# Editing a nanobody against a fungal FK506-binding protein 2

The target is FK506-binding protein 2: MRVPIITTLLTLALTGLSQAASLGVETTHGVECNRKTTKGDTVKMHYRGTLAEDGSQFDASYDRGTPFKFKLGAGRVIKGWDEGLLDMCVGEKRTLTIPPEYGYGDRGIGPIPGGATLIFQTELLEIEGVPKDEL

The starting binder is a nanobody, numbered sequentially along its chain: QVQLQESGGGLVQAGGSLRLSCAASGTISSDSQQGWYRQAPGKEREFVAAITSSGTTHYADSVKGRFTISRDNAKNTVYLQMNSLKPEDTAVYYCAVFSLISSSTLALPYWGQGTQVTVSS

Predicted starting complex, target first:
Amino acid sequence: MRVPIITTLLTLALTGLSQAASLGVETTHGVECNRKTTKGDTVKMHYRGTLAEDGSQFDASYDRGTPFKFKLGAGRVIKGWDEGLLDMCVGEKRTLTIPPEYGYGDRGIGPIPGGATLIFQTELLEIEGVPKDEL
Amino acid sequence: QVQLQESGGGLVQAGGSLRLSCAASGTISSDSQQGWYRQAPGKEREFVAAITSSGTTHYADSVKGRFTISRDNAKNTVYLQMNSLKPEDTAVYYCAVFSLISSSTLALPYWGQGTQVTVSS
Repeated sequence: MRVPIITTLLTLALTGLSQAASLGVETTHGVECNRKTTKGDTVKMHYRGTLAEDGSQFDASYDRGTPFKFKLGAGRVIKGWDEGLLDMCVGEKRTLTIPPEYGYGDRGIGPIPGGATLIFQTELLEIEGVPKDEL
Repeated sequence: QVQLQESGGGLVQAGGSLRLSCAASGTISSDSQQGWYRQAPGKEREFVAAITSSGTTHYADSVKGRFTISRDNAKNTVYLQMNSLKPEDTAVYYCAVFSLISSSTLALPYWGQGTQVTVSS
């Protein structure tokens, strides 16, 4: 009875503790605007990505000097970005805390280990095709 | 579509050095990284090193201080200089291209065919 009970309790506790963590979205520089991002927008973003565990940087568009352009809400980026960058004003900055379920999961990729929580500092530079007077 | 060709693998004694090359054909986006993975017999493929388009490098802890990744943009080629090699470095080394922002479709690296590195004791 000792081994089966211990194994069952450990397995259930571990699986229960792995329930979906929520995406963290914090506005770090707010902007009032008339036009906020929505699904289908093509946006240009600056970002800095770090691992929550040790603060190490794995990527930054600032180091390239070129914003990253993508279609929002279209599955072109990790889930944490597609959900965390909606309803955002041009010039707004957000810090996203992306649990692995919203990022690269248990497998990881490159320098991002499996199970990693990601921290992204983001800045919306442009919604493509939207004139300045409509922002 | 990117195609990757590795070269430079071989047999070397412990303490020795090898330089792997990965020539890329096709277009690599500026938000992509190039790097190396390795797979030892009976083990899962593991990350070794990566270089960003801006030249920032990343290394697995097991190779820091011994391996150096670099890029020659004129040749569209990434290099892995492996020094102070140990028998534990024996593996098939795969060149890879991947993105750390793009969707799960790009979460799967583009792979080369691999090159064998064998470090004898």

All structures here are computed, and every effect on binding is inferred from these models rather than measured.

## The tip of CDR3 and its surroundings

Trial 1 puts aspartate in place of Ser99 and leucine in place of Ile101, both in the binder's CDR3, and is predicted to destabilize the complex severely. No reliable pose emerges. In the parent sequence (the best design so far), both backbones hydrogen-bond to target Tyr104. Ile101 also bonds to the backbone of target Ile78 and fills a pocket of Tyr47, Phe68, Val77, Trp81 and Phe120. Either the new charge or leucine's different branching could upset this fit.

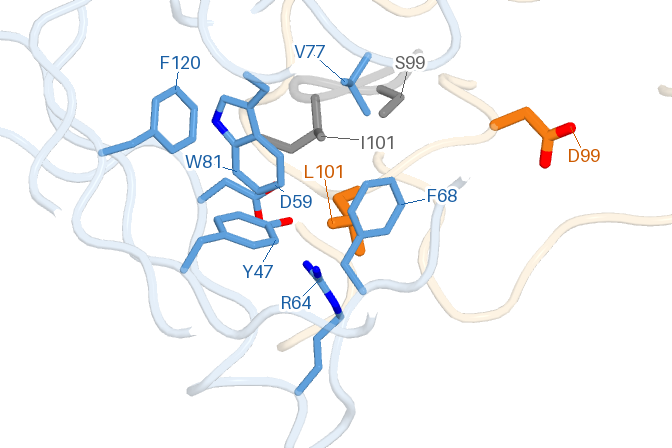
Leu101 and Asp99, laid onto the parent pose near target Tyr47, Phe68 and Trp81, with old side chains gray, new ones orange and target residues blue. These views use one predicted model apiece and draw its polar contacts as dashes; the text goes by what most predictions agree on, which may be fewer bonds.

With aspartate in place of Gln33 in CDR1 and tyrosine in place of Ser103 in CDR3, trial 2 is expected to give a much weaker binder, without a dependable pose. Gln33 normally hydrogen-bonds to the backbone of target Phe58, and Ser103 to those of Gly75 and Arg76. Aspartate is shorter than glutamine and lacks its amide donor, while tyrosine may crowd the target loop.

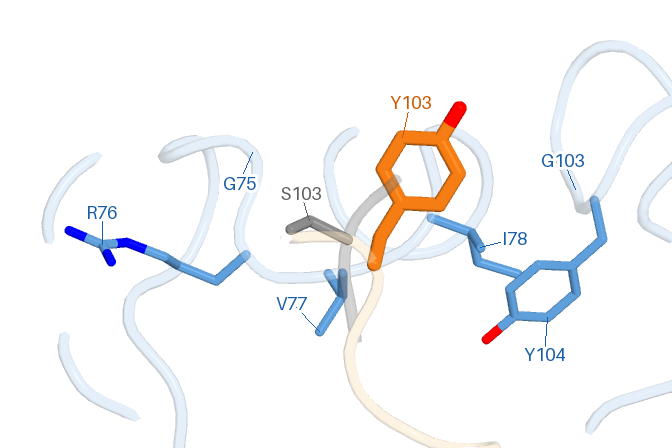
Tyrosine in place of Ser103, with target Gly75, Arg76, Val77 and Ile78.

## CDR2 at the target's Asp63, and CDR3 near its Arg76

Trial 3 introduces arginine in place of Thr56 in CDR2 and aspartate in place of Ser102 in CDR3. The pair is predicted to be beneficial. Thr56 only grazes target Asp63, whereas the long, positive arginine forms a salt bridge with it. Asp102 rests against target Phe68, but the backbone bonds from binder residues 99, 101 and 102 to target Tyr104 disappear, as does that from Ile101 to target Ile78. The salt bridge plausibly outweighs these losses, and both edits enter the parent sequence.

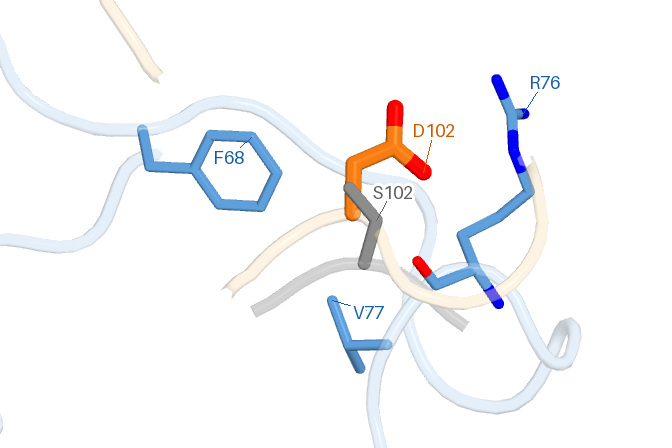
Aspartate in place of Ser102, with target Phe68, Arg76 and Val77.

Trial 4, arginine in place of Ser54 in CDR2, is predicted to be strongly deleterious, and the binder cannot be placed with confidence. The small serine lies against target Asp63. Arginine would complement that charge, but it may be too large here, or be repelled by binder Arg56 and target Arg64.

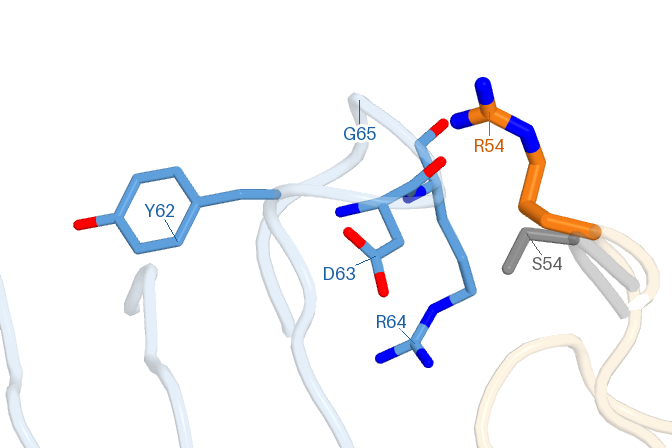
Arginine in place of Ser54, laid onto the parent pose beside target Asp63 and Arg64.

In trial 5, glycine in place of Asp102 and phenylalanine in place of Ser103 are expected to make a weaker binder. Gly102 trades the contact with target Phe68 for a backbone bond to Tyr104. In the parent sequence, Ser103 hydrogen-bonds to the backbones of target Arg76 and Ile78 and touches Tyr104, while Phe103 merely leans on Ile78. A large ring may push the loops apart, though glycine's flexibility could also contribute.

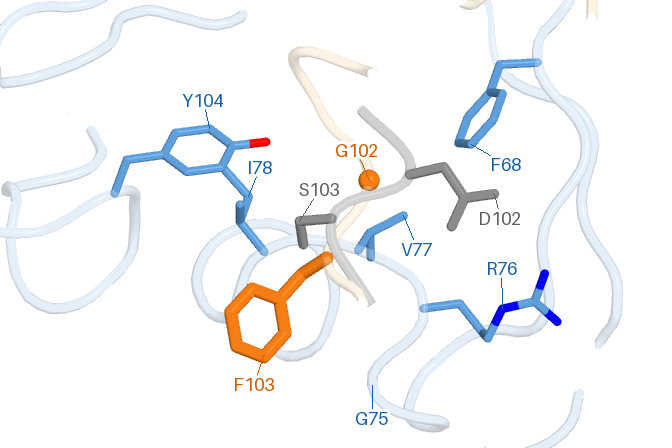
Phe103 and Gly102, with target Phe68, Arg76, Ile78 and Tyr104.

Asparagine in place of Arg56 and threonine in place of Ser104 make up trial 6, which is predicted to destabilize the complex. The salt bridge to target Asp63 becomes a hydrogen bond from a neutral amide. Binder Ser104 lies against target Arg76, but Thr104 finds no lasting partner. Either loss could account for the result.

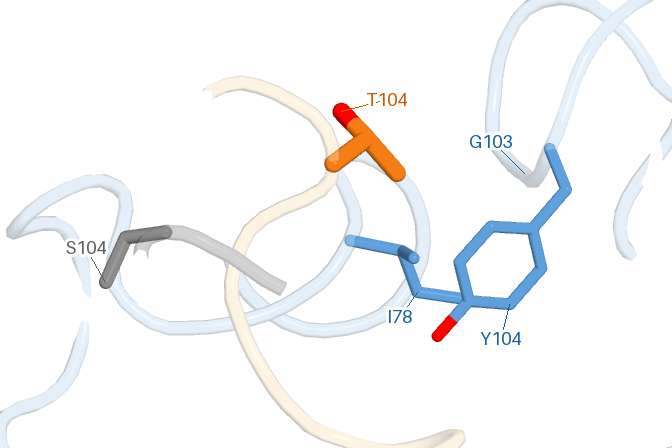
Threonine in place of Ser104 near target Ile78 and Tyr104, with the old binder laid onto the new pose.

Trial 7 uses aspartate in place of Ser30 in CDR1 and glutamate in place of Ser104, and is predicted to be neutral. Residue 30 keeps its hydrogen bond to target Arg64, made through the binder's backbone and so available to either residue. Glu104 only brushes target Arg76. Neither acid forms a salt bridge, and the parent sequence stands.

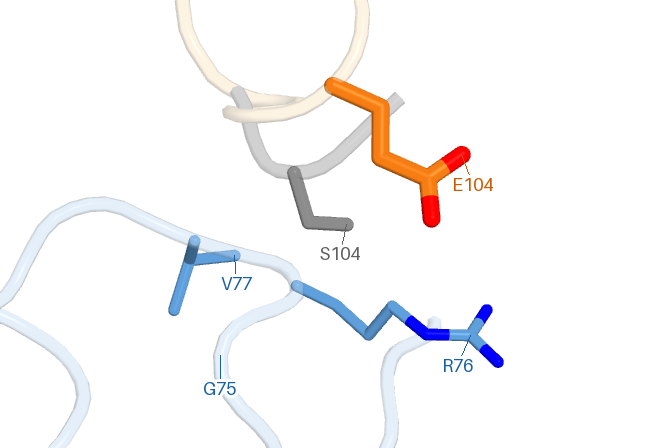
Glutamate in place of Ser104, with target Gly75, Arg76 and Val77.

Trial 8 has serine in place of Arg56 and tyrosine in place of His58, both in CDR2, and a weaker binder is expected. Tyrosine reproduces histidine's hydrogen bond to the backbone of target Phe58 and its packing against Phe58 and Pro111. Serine, however, hardly reaches target Asp63. The lost salt bridge is the likelier cause, despite new contacts from binder Ser54 to target Arg64 and from Ser103 to target Gly75 and Val77.

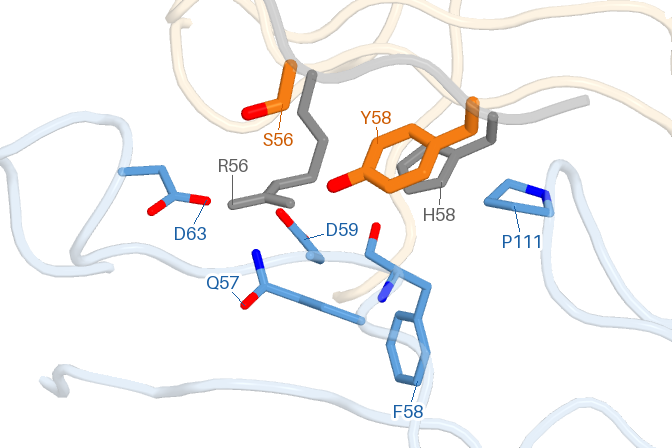
Tyr58 and Ser56, with target Phe58, Asp63 and Pro111.

For trial 9, phenylalanine in place of Leu100 and aspartate in place of Ser104 in CDR3 are predicted to be deleterious. Leu100 nestles among target Phe58, Ile109, Pro111 and Ile112. The flat phenylalanine ring loses Ile109 and meets the charged Asp59, perhaps a poorer match. Asp104 gains a salt bridge with target Arg76, so a new ion pair does not guarantee a better model.

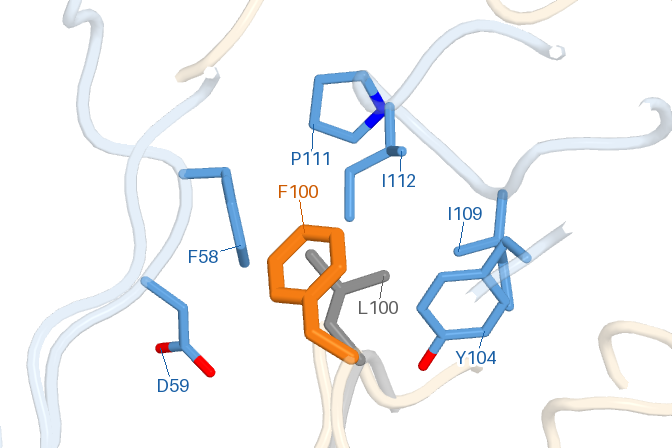
Phenylalanine in place of Leu100, with target Phe58, Asp59, Ile109, Pro111 and Ile112.

## The aromatic pocket and the target's Pro111 loop

Trial 10 places lysine in place of Arg56 and aspartate in place of Ile101, and is predicted to destabilize the complex greatly. The model offers no trustworthy pose. Lysine retains a positive charge for target Asp63. Aspartate, however, would bring a carboxylate where isoleucine packs among target Tyr47, Phe68, Trp81 and Phe120. Burying charge without a partner is costly, making this edit the main suspect.

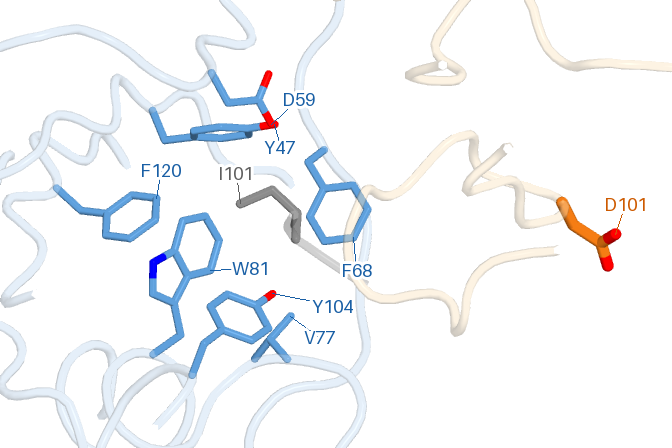
Aspartate in place of Ile101, laid onto the parent pose among target Tyr47, Phe68, Trp81 and Phe120.

A much weaker binder is expected from trial 11, with glutamine in place of Ser30 and glycine in place of Phe98 in CDR3. Its pose is uncertain. Glutamine could in principle keep the backbone bond to target Arg64. Glycine removes the ring that covers target Ile109, Gly110 and Pro111, probably the greater loss.

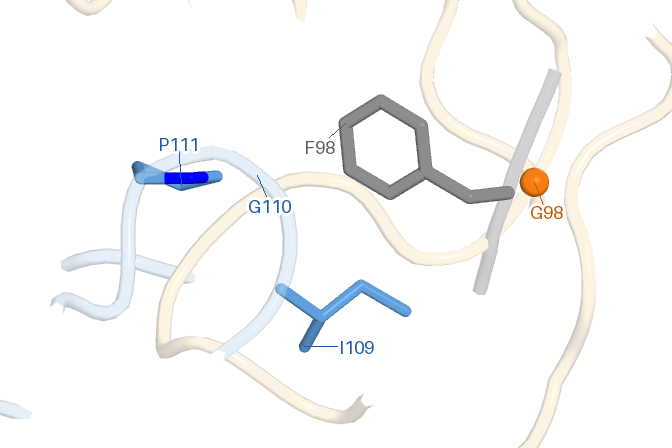
Glycine in place of Phe98, laid onto the parent pose beside target Ile109, Gly110 and Pro111.

In trial 12, methionine in place of His58 and asparagine in place of Phe98 are predicted to be highly deleterious, again leaving no convincing pose. Both original rings touch target Pro111, and aromatic faces suit proline well. Methionine is also ill-equipped to replace histidine's hydrogen bond to target Phe58, while asparagine offers little nonpolar surface.

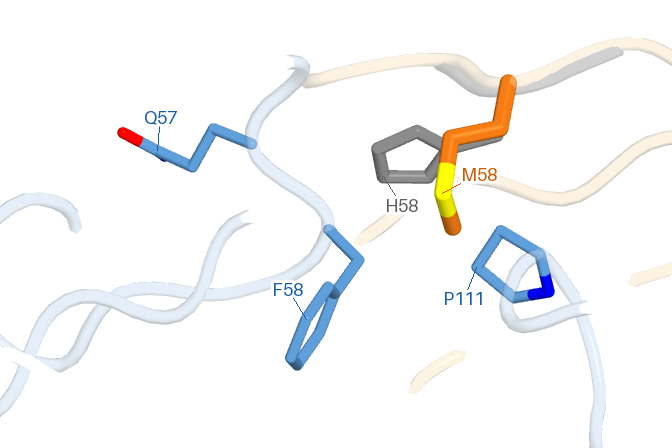
Methionine in place of His58, laid onto the parent pose near target Gln57, Phe58 and Pro111.

Trial 13 combines aspartate in place of Ser30 with tyrosine in place of His58 and is expected to leave binding about unchanged. Asp30 now scarcely meets target Arg64. Tyr58 preserves histidine's contacts and adds target Gln57, while binder Ser103 picks up target Val77. The edits are not kept, but this tolerance of tyrosine supports the idea that losing Arg56 is the problem in trial 8.

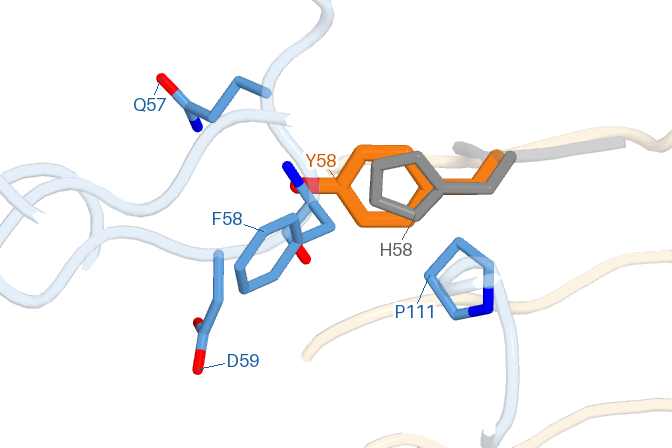
Tyrosine in place of His58, with target Gln57, Phe58, Asp59 and Pro111.

Leucine in place of Phe98 and valine in place of Ile101, in trial 14, are predicted to destabilize the complex markedly. Leu98 keeps target Ile109 but loses Gly110 and Pro111. Val101 stays in the pocket but no longer reaches target Phe120. Binder Ser103 gains target Val77, apparently too little to compensate. Both replacements are hydrophobic, suggesting that size and shape matter too.

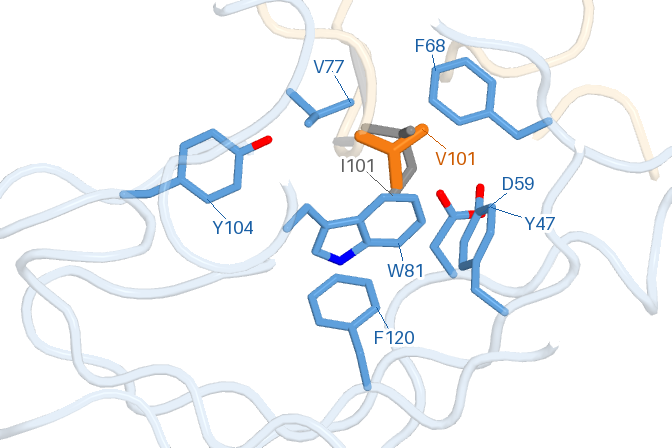
Valine in place of Ile101, with target Tyr47, Phe68, Trp81 and Phe120.

## CDR3 on either side of its return from the pocket

Trial 15, with valine in place of Ser103 and glutamate in place of Ser104, is predicted to be neutral. Val103 keeps the backbone bond to target Arg76 and packs against Arg76, Val77 and Ile78, giving up serine's hydrogen bond to Ile78 and contact with Tyr104. Glu104 forms a salt bridge with target Arg76. Gains and losses seem to balance, and the parent sequence is retained.

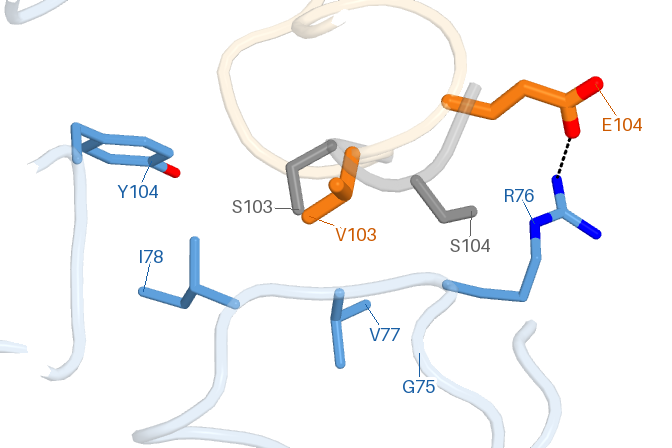
Val103 and Glu104, with target Arg76, Val77, Ile78 and Tyr104.

Trial 16 puts isoleucine in place of Thr105 and is expected to yield a far weaker binder, with no well-defined pose. Thr105 has no persistent contact with the target, so the contacts do not explain this. An effect on the shape of CDR3 is possible.

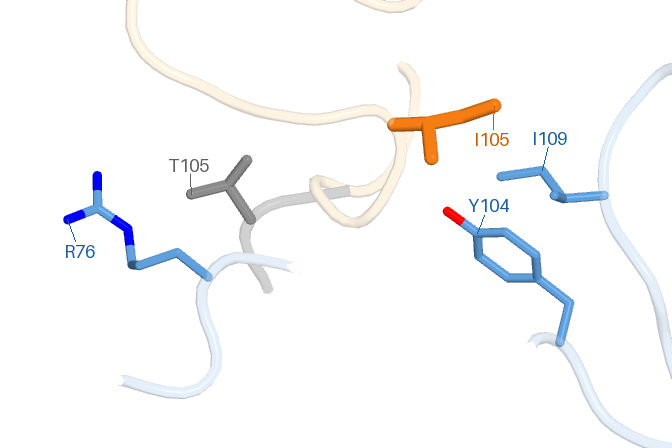
Isoleucine in place of Thr105, laid onto the parent pose near target Arg76, Tyr104 and Ile109.

Glycine in place of Leu106, in trial 17, is predicted to stabilize the complex. Neither residue touches the target consistently, although binder Ser103 gains packing against target Val77. That contact also appears in variants that bring no improvement, so it is an incomplete explanation. Glycine may let the loop turn more easily. The edit joins the parent sequence.

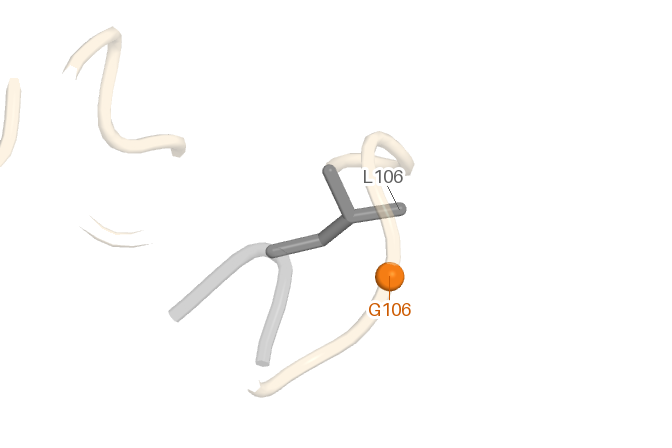
Glycine in place of Leu106, with the old binder laid onto the new pose and no target residue close enough to draw.

Trial 18 brings arginine in place of Asp102 and asparagine in place of Leu108, and is expected to give a much stronger binder. Arg102 keeps the contact with target Phe68, a ring that suits arginine better than a carboxylate, and adds a backbone bond to Tyr104. Binder Ser99 regains its bond to target Tyr104, and Ile101 recovers its backbone bond to target Ile78 and packing against Val77. Binder Leu100 loses its bond to target Tyr104, and Ile101 loses target Phe120. Position 108 stays peripheral, skimming target Ile109 instead of Arg107. The loop appears better seated, though neither edit can be credited alone, and both are kept.

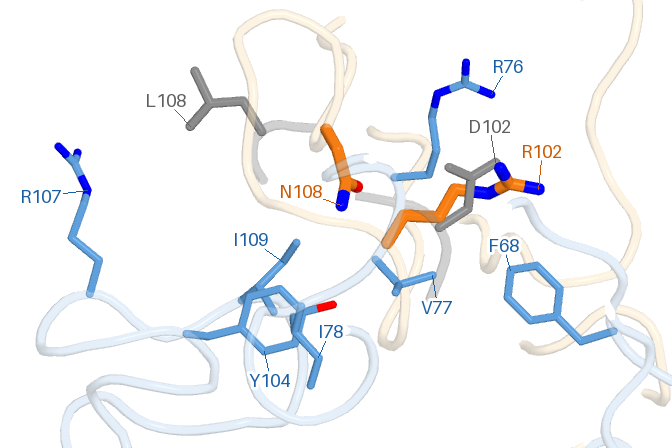
Arg102 and Asn108, with target Phe68, Ile78, Tyr104, Arg107 and Ile109.

## The complete interface

The best design overall carries Arg56, Arg102, Gly106 and Asn108. Its interface is modelled confidently, and it is expected to be a much stronger binder than the starting nanobody.

Its sequence is: QVQLQESGGGLVQAGGSLRLSCAASGTISSDSQQGWYRQAPGKEREFVAAITSSGRTHYADSVKGRFTISRDNAKNTVYLQMNSLKPEDTAVYYCAVFSLIRSSTGANPYWGQGTQVTVSS

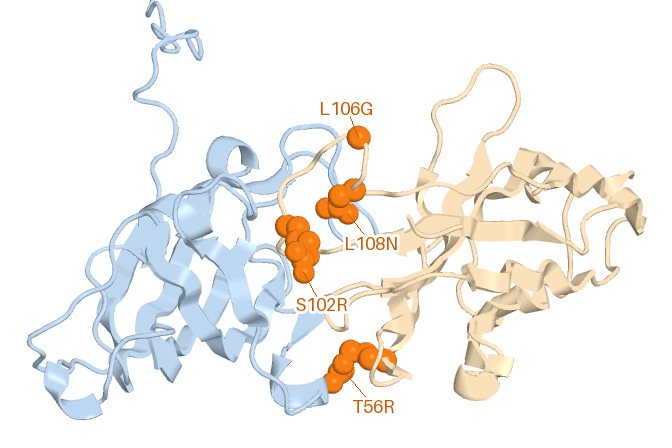
The whole final complex, with the target pale blue, the binder pale orange and side chains that differ from the start as orange spheres.

The predictions favor a hydrophobic CDR3 core: Ile101 in the target's aromatic pocket, Leu100 between target Phe58 and Ile112, and Phe98 across target Ile109 to Pro111. The binder's framework supports this through Tyr37 and Phe47 at target Gly110. Backbone hydrogen bonds from CDR3 to target Arg76, Ile78 and Tyr104 hold the loop in place.

Around this core, the models favor arginine at binder position 56 for target Asp63, and a hydrogen-bonding ring, histidine or tyrosine, at 58. They also favor small residues at 54 and 103, threonine at 105, glycine at 106, and Arg102 together with Asn108. Acids at 30 or 104 bring no evident gain.

The predictions argue against charge or altered shape at 101, smaller residues at 98, aromatic rings at 100 or 103, and arginine at 54. Most of these preferences come from paired edits and remain inferences.